# Designing a minibinder for a bacterial cyclic nucleotide-binding domain-containing protein

Target sequence: MILLRECISDQVDIDKSSLDAIISSFEVKKIKKGEFFLESGKICRKMAFIASGYLRMYDIADGKEITLWIGSSGKFITSLSSFVFESSNYWNIQALTDCTLYVINRKKHFDLGKQTPKWIEFDNQLLAHSFALLERSMFAQLHTTAKQRFESLLEEEPALFNHVPLQHIASMLGITPESLSRLRKKVAD

Starting binder: MSLEQQGKMMRGFGEYVFKVGNERILELFLEFLKDIFEIAEDALDERAEKGEDEETRRQIKKLKAEVEDLLERAEAALRRVRRQ

The two are predicted to dock like this:
Amino acid sequence: MILLRECISDQVDIDKSSLDAIISSFEVKKIKKGEFFLESGKICRKMAFIASGYLRMYDIADGKEITLWIGSSGKFITSLSSFVFESSNYWNIQALTDCTLYVINRKKHFDLGKQTPKWIEFDNQLLAHSFALLERSMFAQLHTTAKQRFESLLEEEPALFNHVPLQHIASMLGITPESLSRLRKKVAD
Amino acid sequence: MSLEQQGKMMRGFGEYVFKVGNERILELFLEFLKDIFEIAEDALDERAEKGEDEETRRQIKKLKAEVEDLLERAEAALRRVRRQ
Repeated sequence: MILLRECISDQVDIDKSSLDAIISSFEVKKIKKGEFFLESGKICRKMAFIASGYLRMYDIADGKEITLWIGSSGKFITSLSSFVFESSNYWNIQALTDCTLYVINRKKHFDLGKQTPKWIEFDNQLLAHSFALLERSMFAQLHTTAKQRFESLLEEEPALFNHVPLQHIASMLGITPESLSRLRKKVAD
Repeated sequence: MSLEQQGKMMRGFGEYVFKVGNERILELFLEFLKDIFEIAEDALDERAEKGEDEETRRQIKKLKAEVEDLLERAEAALRRVRRQ
């Protein structure tokens, strides 16, 4: 779990003993393309770090799949409200590729918080980063064009366009696959 | 992504922070909510000038109302933590 160790140690000043305790609470889980980490209406009792692959977080509204986010290597993913309160969850989290995940269950997460204050500090930093990402996403939705959103995503995460079906990228950008295809052709020329 | 789904995620952050947040994360959440409020207000002002879609305007007003509710709750939670 070298990538997970690096992610934690880059965010918090942590001693080896505390880091080892945190890492030992995670388990390796492999899921195949198309399998669900979490389905809508279920209770989410786990949180995952994405070691490799792509996961899609989406909701269904009016019979349409609306992609909120596509998570990639180095990111955490969960249904936060469901995870904390053990309540029914809105989101589907589905593998778009074969994935290797490092998974911590709810009990171990809260037990770590009691035993290792650096885990709370890291968790708070993950949450603060999530605030910033959602703020940027809302700004983009309300104050930028589809073309601007596409260009920004291509610059920041070019590998998405090589590994994720176009329809899910288009859904995340809030446009049709046809519109995204046209935007890609214009940039390629 | 739609404003409705973004609103659901924002409320989920609030639920987490109000249960397990310390003073620092409550302060950061409060700052985040103030920024979202301004983003929503600017979006309404721009669309009012251009006479844009009523449905989009309704969604932005709904987001703004949800932010106001979360702001009040976050401020109350922060005061409670600071008294301790």

Every structure and outcome here is a computed prediction, and no binding was measured.

## K8A + R47H

Problem: The parent, meaning the best design so far, is the starting binder. Its K8 forms a salt bridge with target D59 and lies against Y90 and W91, while its R47 hydrogen-bonds to the target's L142 backbone. Would K8A + R47H disrupt binding?

Solution: Yes, predicted binding is severely disrupted, so the parent stays. A8 only grazes Y90, and H47 makes no lasting contact. Alanine has neither lysine's reach nor its charge, but either replacement could be responsible.

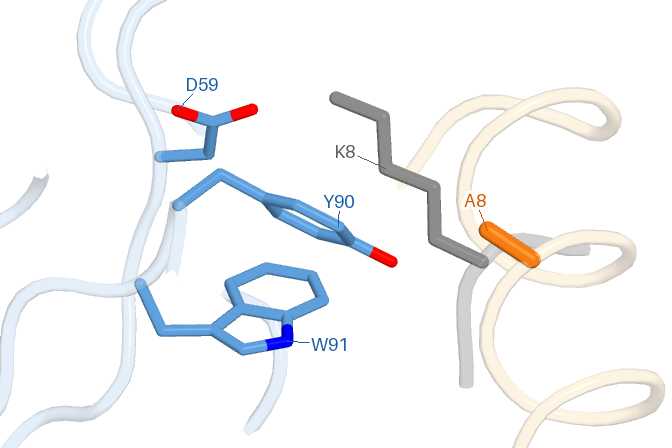
K8A beside target D59, Y90 and W91, with the old side chain gray, the new one orange and target residues blue. Here and below, any dashes link polar atoms that lie close in one sampled model; the discussion ignores those that don't recur across predictions.

## L3Q + Y16Q

Problem: In the binder's first helix, L3 rests on target L142. Y16 covers target L80, V84 and L127 and hydrogen-bonds to D123. Does L3Q + Y16Q weaken or strengthen binding?

Solution: It weakens predicted binding sharply, and the variant cannot be placed reliably on the target. Polar glutamine probably suits these hydrophobic surfaces poorly.

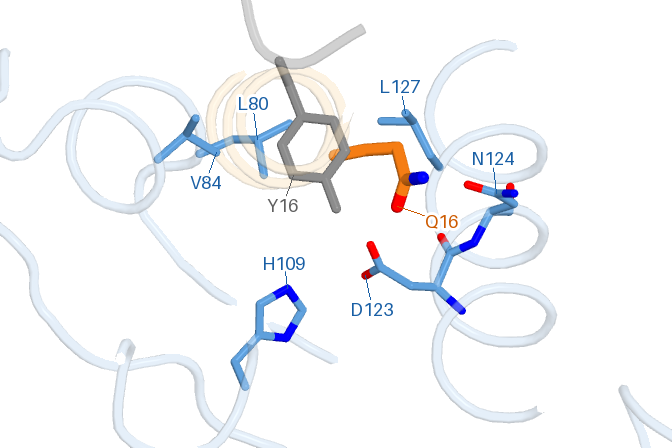
Y16Q laid onto the parent's pose, near target L80, V84, D123 and L127.

## F13W + A43L

Problem: Binder F13 nestles among target L80, S130, F131 and L134. A43, in the binder's second helix, meets target L142. Would you expect F13W + A43L to loosen the binder's hold?

Solution: Yes, the modelled hold loosens greatly, leaving the binding position uncertain. Both replacements remain hydrophobic but add bulk, so crowding at either site is plausible.

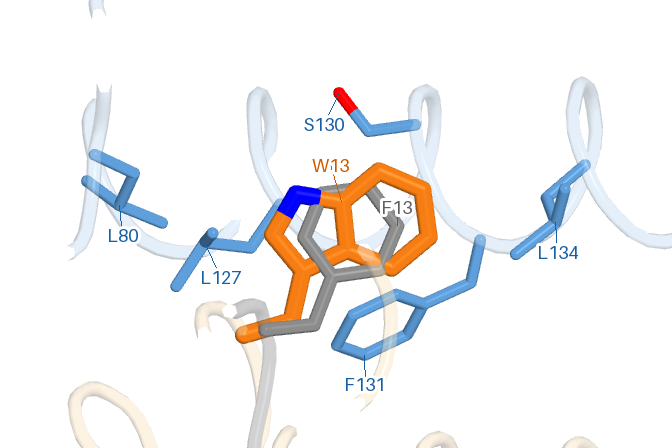
F13W among target L80, S130, F131 and L134.

## K8V + Y16L

Problem: Binder K8 pairs with target D59 beside Y90 and W91, and binder Y16 spans target L80, V84, D123 and L127. Is binding gained or reduced with K8V + Y16L?

Solution: Reduced, the prediction says. L16 keeps the hydrophobic contacts and adds F85, but cannot hydrogen-bond to D123. V8 loses steady contact, and binder Q5 slips off target D59 and W91. Losing the grip around D59 may be the greater cost.

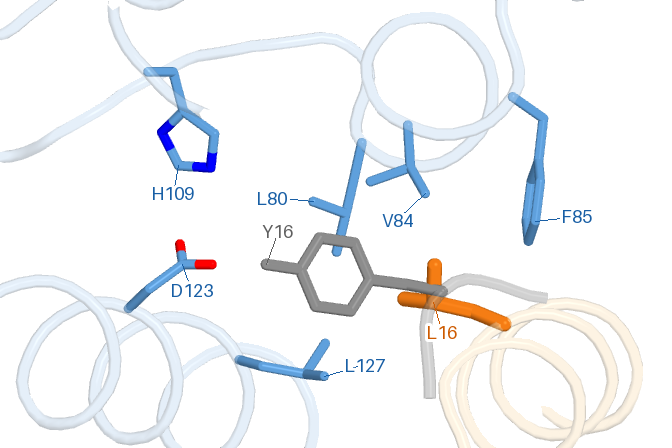
Y16L beside target L80, V84, F85 and L127.

## M10R + Y16K

Problem: Binder M10 touches target M138, and binder Y16 covers the target's L80, V84 and L127 patch. If we swap in M10R + Y16K, does the binder hold on any differently?

Solution: Yes, it is predicted to lose much of its hold, and no dependable arrangement emerges. Both replacements bring positive charge to nonpolar surfaces, where shedding water is likely to be costly.

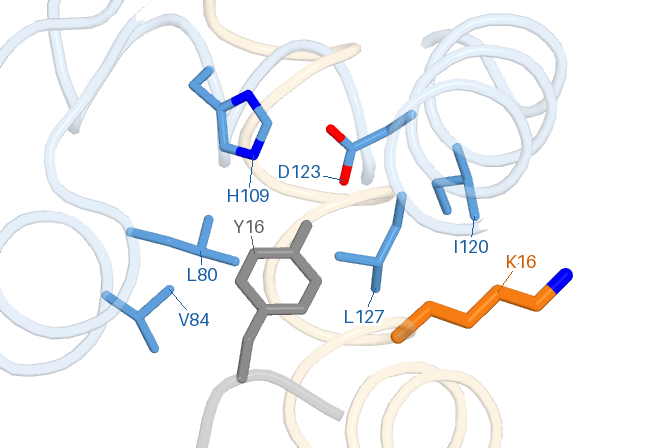
Y16K laid onto the parent's pose, near target L80, V84, D123 and L127.

## K8V + N22Q

Problem: Binder K8 makes the salt bridge to target D59, while N22, in a binder loop, only brushes target N124. Would K8V + N22Q disrupt binding?

Solution: Yes, computed binding suffers badly, and the variant's placement is uncertain. N22Q is a mild change at the edge, so suspicion falls on losing K8, although that replacement is not tested alone.

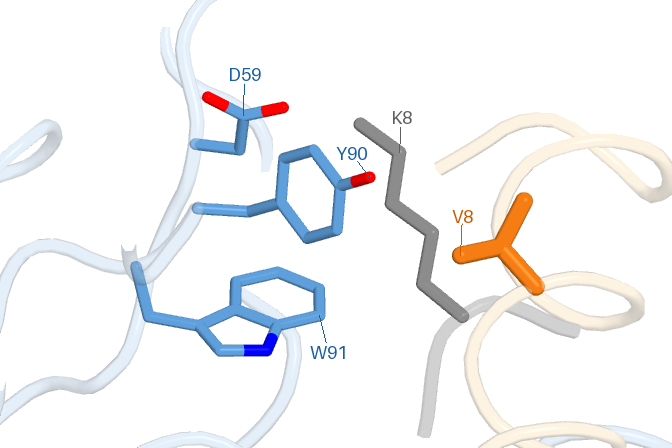
K8V beside target D59, Y90 and W91.

## K19F + I39R

Problem: Binder K19 lies against target V84 and F85. Binder I39 contacts target F139, and its backbone hydrogen-bonds to H143. Does K19F + I39R weaken or strengthen binding?

Solution: It weakens predicted binding considerably. F19 still meets V84 and F85, and R39 still meets F139, but the hydrogen bond to H143 disappears, as does binder R47's to target L142. A charged arginine may unsettle this largely hydrophobic corner, though F19 could contribute.

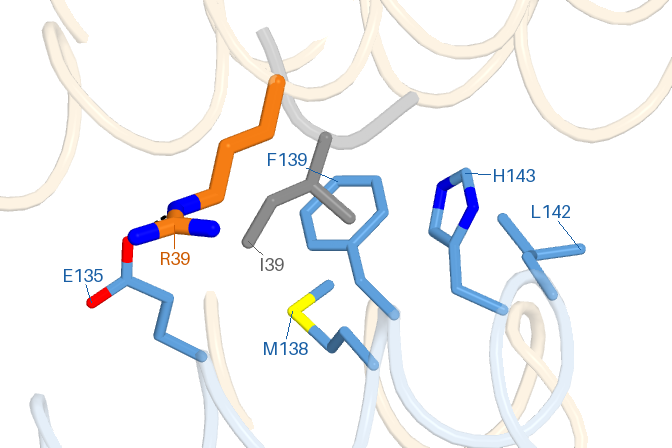
I39R near target M138, F139, L142 and H143.

## M1W + V17K

Problem: At the binder's tip, M1 touches target L68 and makes backbone hydrogen bonds to Q141 and S171. Binder V17 sits against target L127 and F131. Would you expect M1W + V17K to loosen the hold?

Solution: Yes, the predicted hold is far looser, with no trustworthy bound structure. Lysine may be unwelcome beside L127 and F131, or tryptophan may crowd the tip.

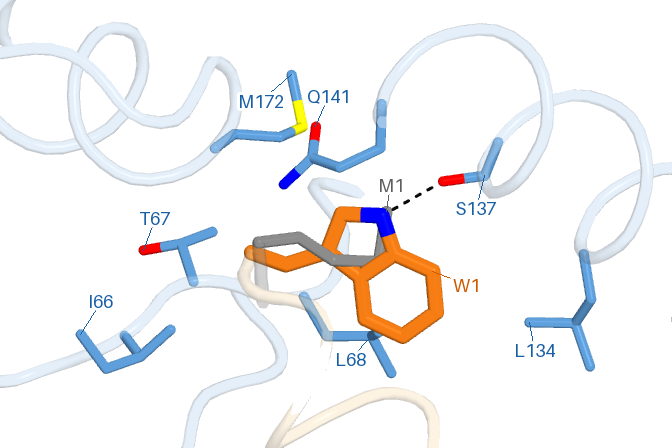
M1W near target I66, L68 and Q141.

## G12E + K19R

Problem: Binder G12 hardly reaches target L80 and S81, and binder K19 rests on target V84 and F85. Is binding gained or reduced with G12E + K19R?

Solution: Gained, by prediction, and this variant becomes the parent. E12 lies against S81 and hydrogen-bonds to target Y90 and W91, while R19 keeps F85. Glutamate probably helps by reaching polar groups that glycine cannot, though R19 may share the credit. Binder Y16 loses its hydrogen bond to target D123, suggesting that bond is dispensable.

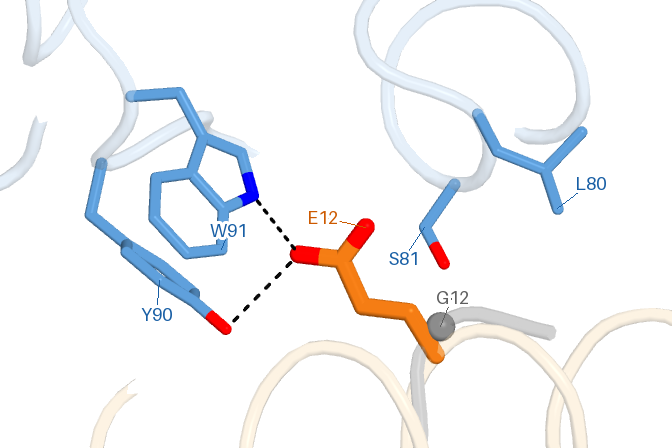
G12E among target L80, S81, Y90 and W91.

## R19T + E46D

Problem: Binder R19 touches target F85, while binder E46 now only skims target H143. If we swap in R19T + E46D, does the binder hold on any differently?

Solution: Not really; the computed hold is much as before, and the parent stays. T19 still reaches F85, and D46 remains marginal. Position 19 apparently needs no positive charge. Binder M1 also loses its contacts at no evident cost.

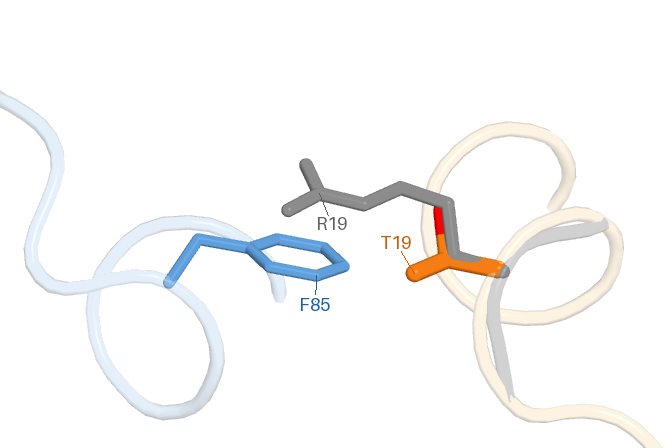
R19T beside target F85.

## M1S + Q5V

Problem: Binder M1 meets target L68, Q141 and S171. Binder Q5 hydrogen-bonds to target D59 and lies against I66 and W91. Would M1S + Q5V disrupt binding?

Solution: No, it enhances predicted binding, making this variant the parent. V5 gives up the hydrogen bond but contacts D59, I66, W91 and now L68. S1 is almost free of the target, and binder S2 settles against target Q141. Valine plausibly suits this mostly hydrophobic strand surface, although the smaller tip may also help.

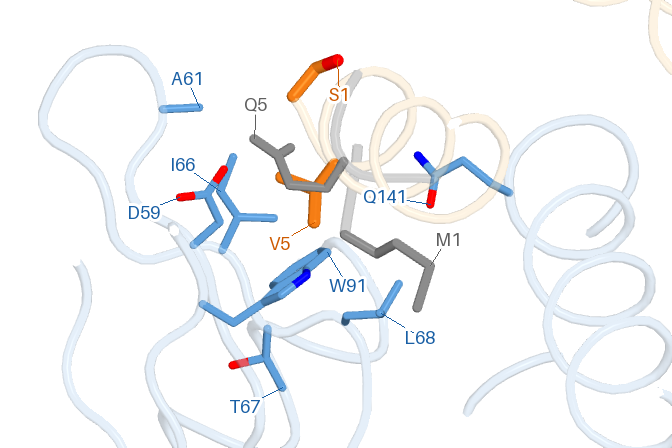
M1S + Q5V near target D59, I66, L68, W91 and Q141.

## S2L + I25M

Problem: Binder S2 touches target Q141, and binder I25, in the second helix, rests on target L127 and F131. Does S2L + I25M weaken or strengthen binding?

Solution: Neither; predicted binding is about steady, so the parent stays. L2 adds target I66 and M25 adds N124, while binder M9 loses target W69. Extra contact at the margins seems to bring little.

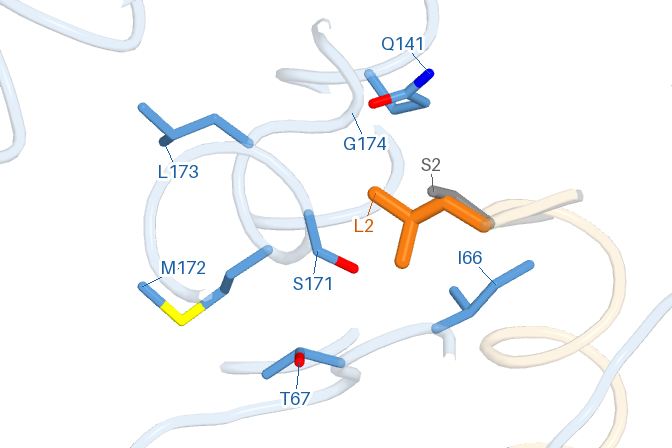
S2L near target I66 and Q141.

## I36V + A43G

Problem: Binder I36 contacts target E135 and M138, and binder A43 contacts target L142. Would you expect I36V + A43G to loosen the hold?

Solution: No, the modelled hold is essentially unchanged, and neither replacement is kept. V36 retains M138 but leaves E135, and G43 leaves L142. Binder E46 gains a hydrogen bond to target H143, which may offset the trimming.

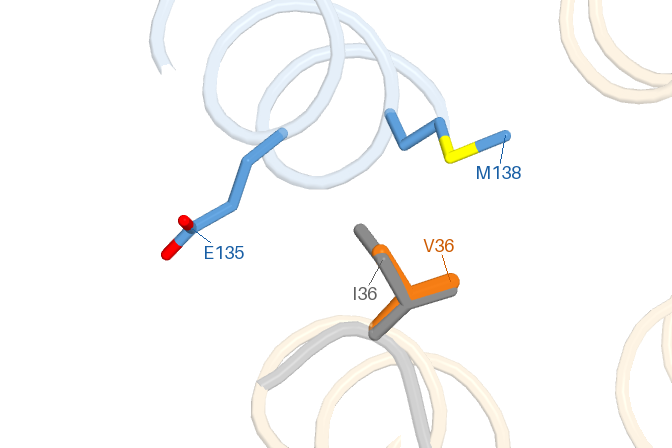
I36V beside target E135 and M138.

## L3I + F13E

Problem: Binder L3 rests on target L142, while binder F13 sits among target L80, L127, S130, F131 and L134. Is binding gained or reduced with L3I + F13E?

Solution: Greatly reduced, in a prediction that cannot settle where the binder sits. L3I is conservative, so the likelier cause is replacing an aromatic ring with a charge in a hydrophobic pocket.

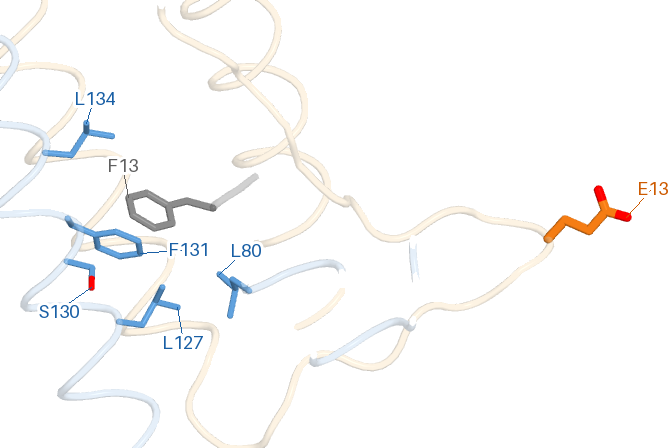
F13E laid onto the parent's pose, among target L80, L127, F131 and L134.

## E4Q + D35R

Problem: Binder E4 sits near target D62, and binder D35 against target E135, each facing a like charge. If we swap in E4Q + D35R, does the binder hold on any differently?

Solution: Not really; the predicted hold is about the same, and the parent stays. Q4 just brushes A61 and D62, while R35 forms a salt bridge with E135. Water may screen these charges enough that improving their pairing matters little.

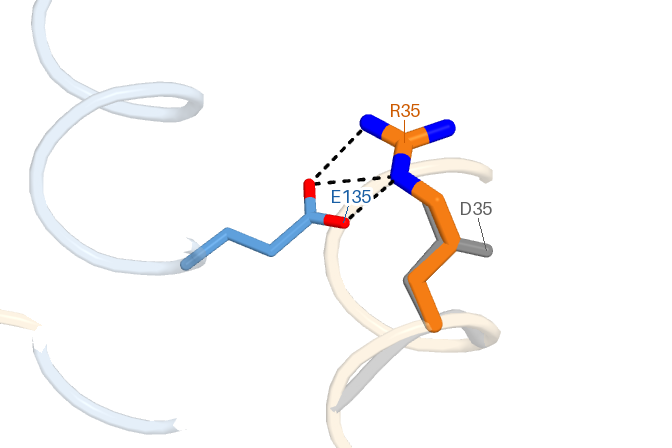
D35R beside target E135.

## M9K + D35R

Problem: Binder M9 contacts target L68, W69, W91 and L134, and binder D35 faces target E135. Would M9K + D35R disrupt binding?

Solution: No, computed binding looks undisturbed, and the parent stays. R35 again pairs with E135. K9 loses W69 but keeps L68, W91 and L134, probably because lysine's long hydrocarbon stem can stand in for methionine.

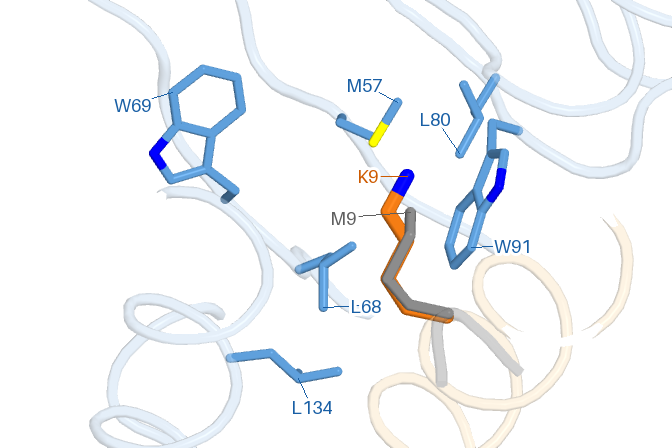
M9K among target L68, W69, W91 and L134.

## Y16S + A43H

Problem: Binder Y16 covers target L80, V84, F85 and L127, and binder A43 meets target L142. Does Y16S + A43H weaken or strengthen binding?

Solution: It weakens predicted binding heavily, so the parent stays. S16 reaches only L80. H43 hydrogen-bonds to the L142 backbone, while binder Q6 loses target L134 and its bond to the S137 backbone. Uncovering the hydrophobic patch is a likely cause, though histidine's bulk may also shift the binder.

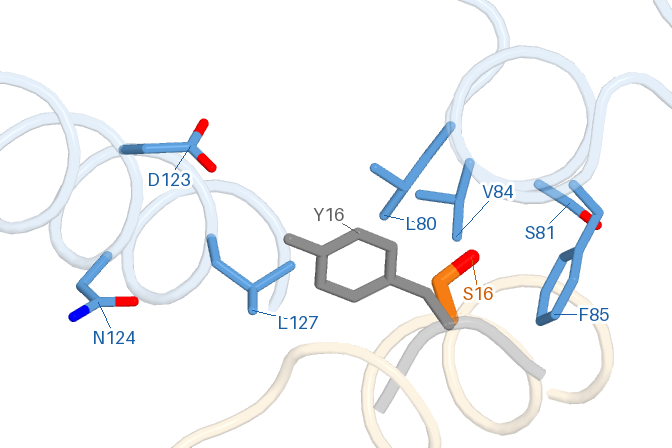
Y16S near target L80, V84, F85 and L127.

## The design with M1S + Q5V + G12E + K19R

The best design overall carries these replacements. It is predicted to bind better than the starting binder, with a confidently modelled interface.

Final sequence: SSLEVQGKMMREFGEYVFRVGNERILELFLEFLKDIFEIAEDALDERAEKGEDEETRRQIKKLKAEVEDLLERAEAALRRVRRQ

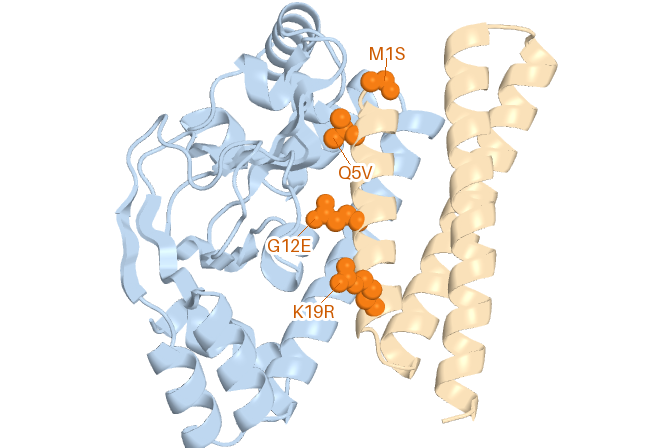
The whole final complex, with the target pale blue, the binder pale orange and side chains that differ from the start as orange spheres.

## What this target wants from a binder

The predictions favor a first helix that combines hydrophobic cover with well-placed polar groups. Because replacements come in pairs, each position's role is an inference.

Keep binder F13 in the pocket formed by target L80, L127, F131 and L134, and a large hydrophobic side chain, preferably Y16, over target L80, V84 and F85. Keep binder K8 for target D59. The improved variants put glutamate at binder position 12, hydrogen-bonding to target Y90 and W91, and valine at 5, against target I66 and L68, alongside a small residue at 1.

The binder's second helix adds hydrophobic support, with I25, L28, F29 and F32 around target F131 and I39 against target F139. Binder positions 2, 4, 9, 35 and 46 tolerate the replacements tried, with no predicted gain.

The predictions argue against removing K8, changing F13 to a bulkier or charged residue, or making position 16 small or polar. More tentatively, avoid charge at binder positions 10, 17 and 39 and extra bulk at 43.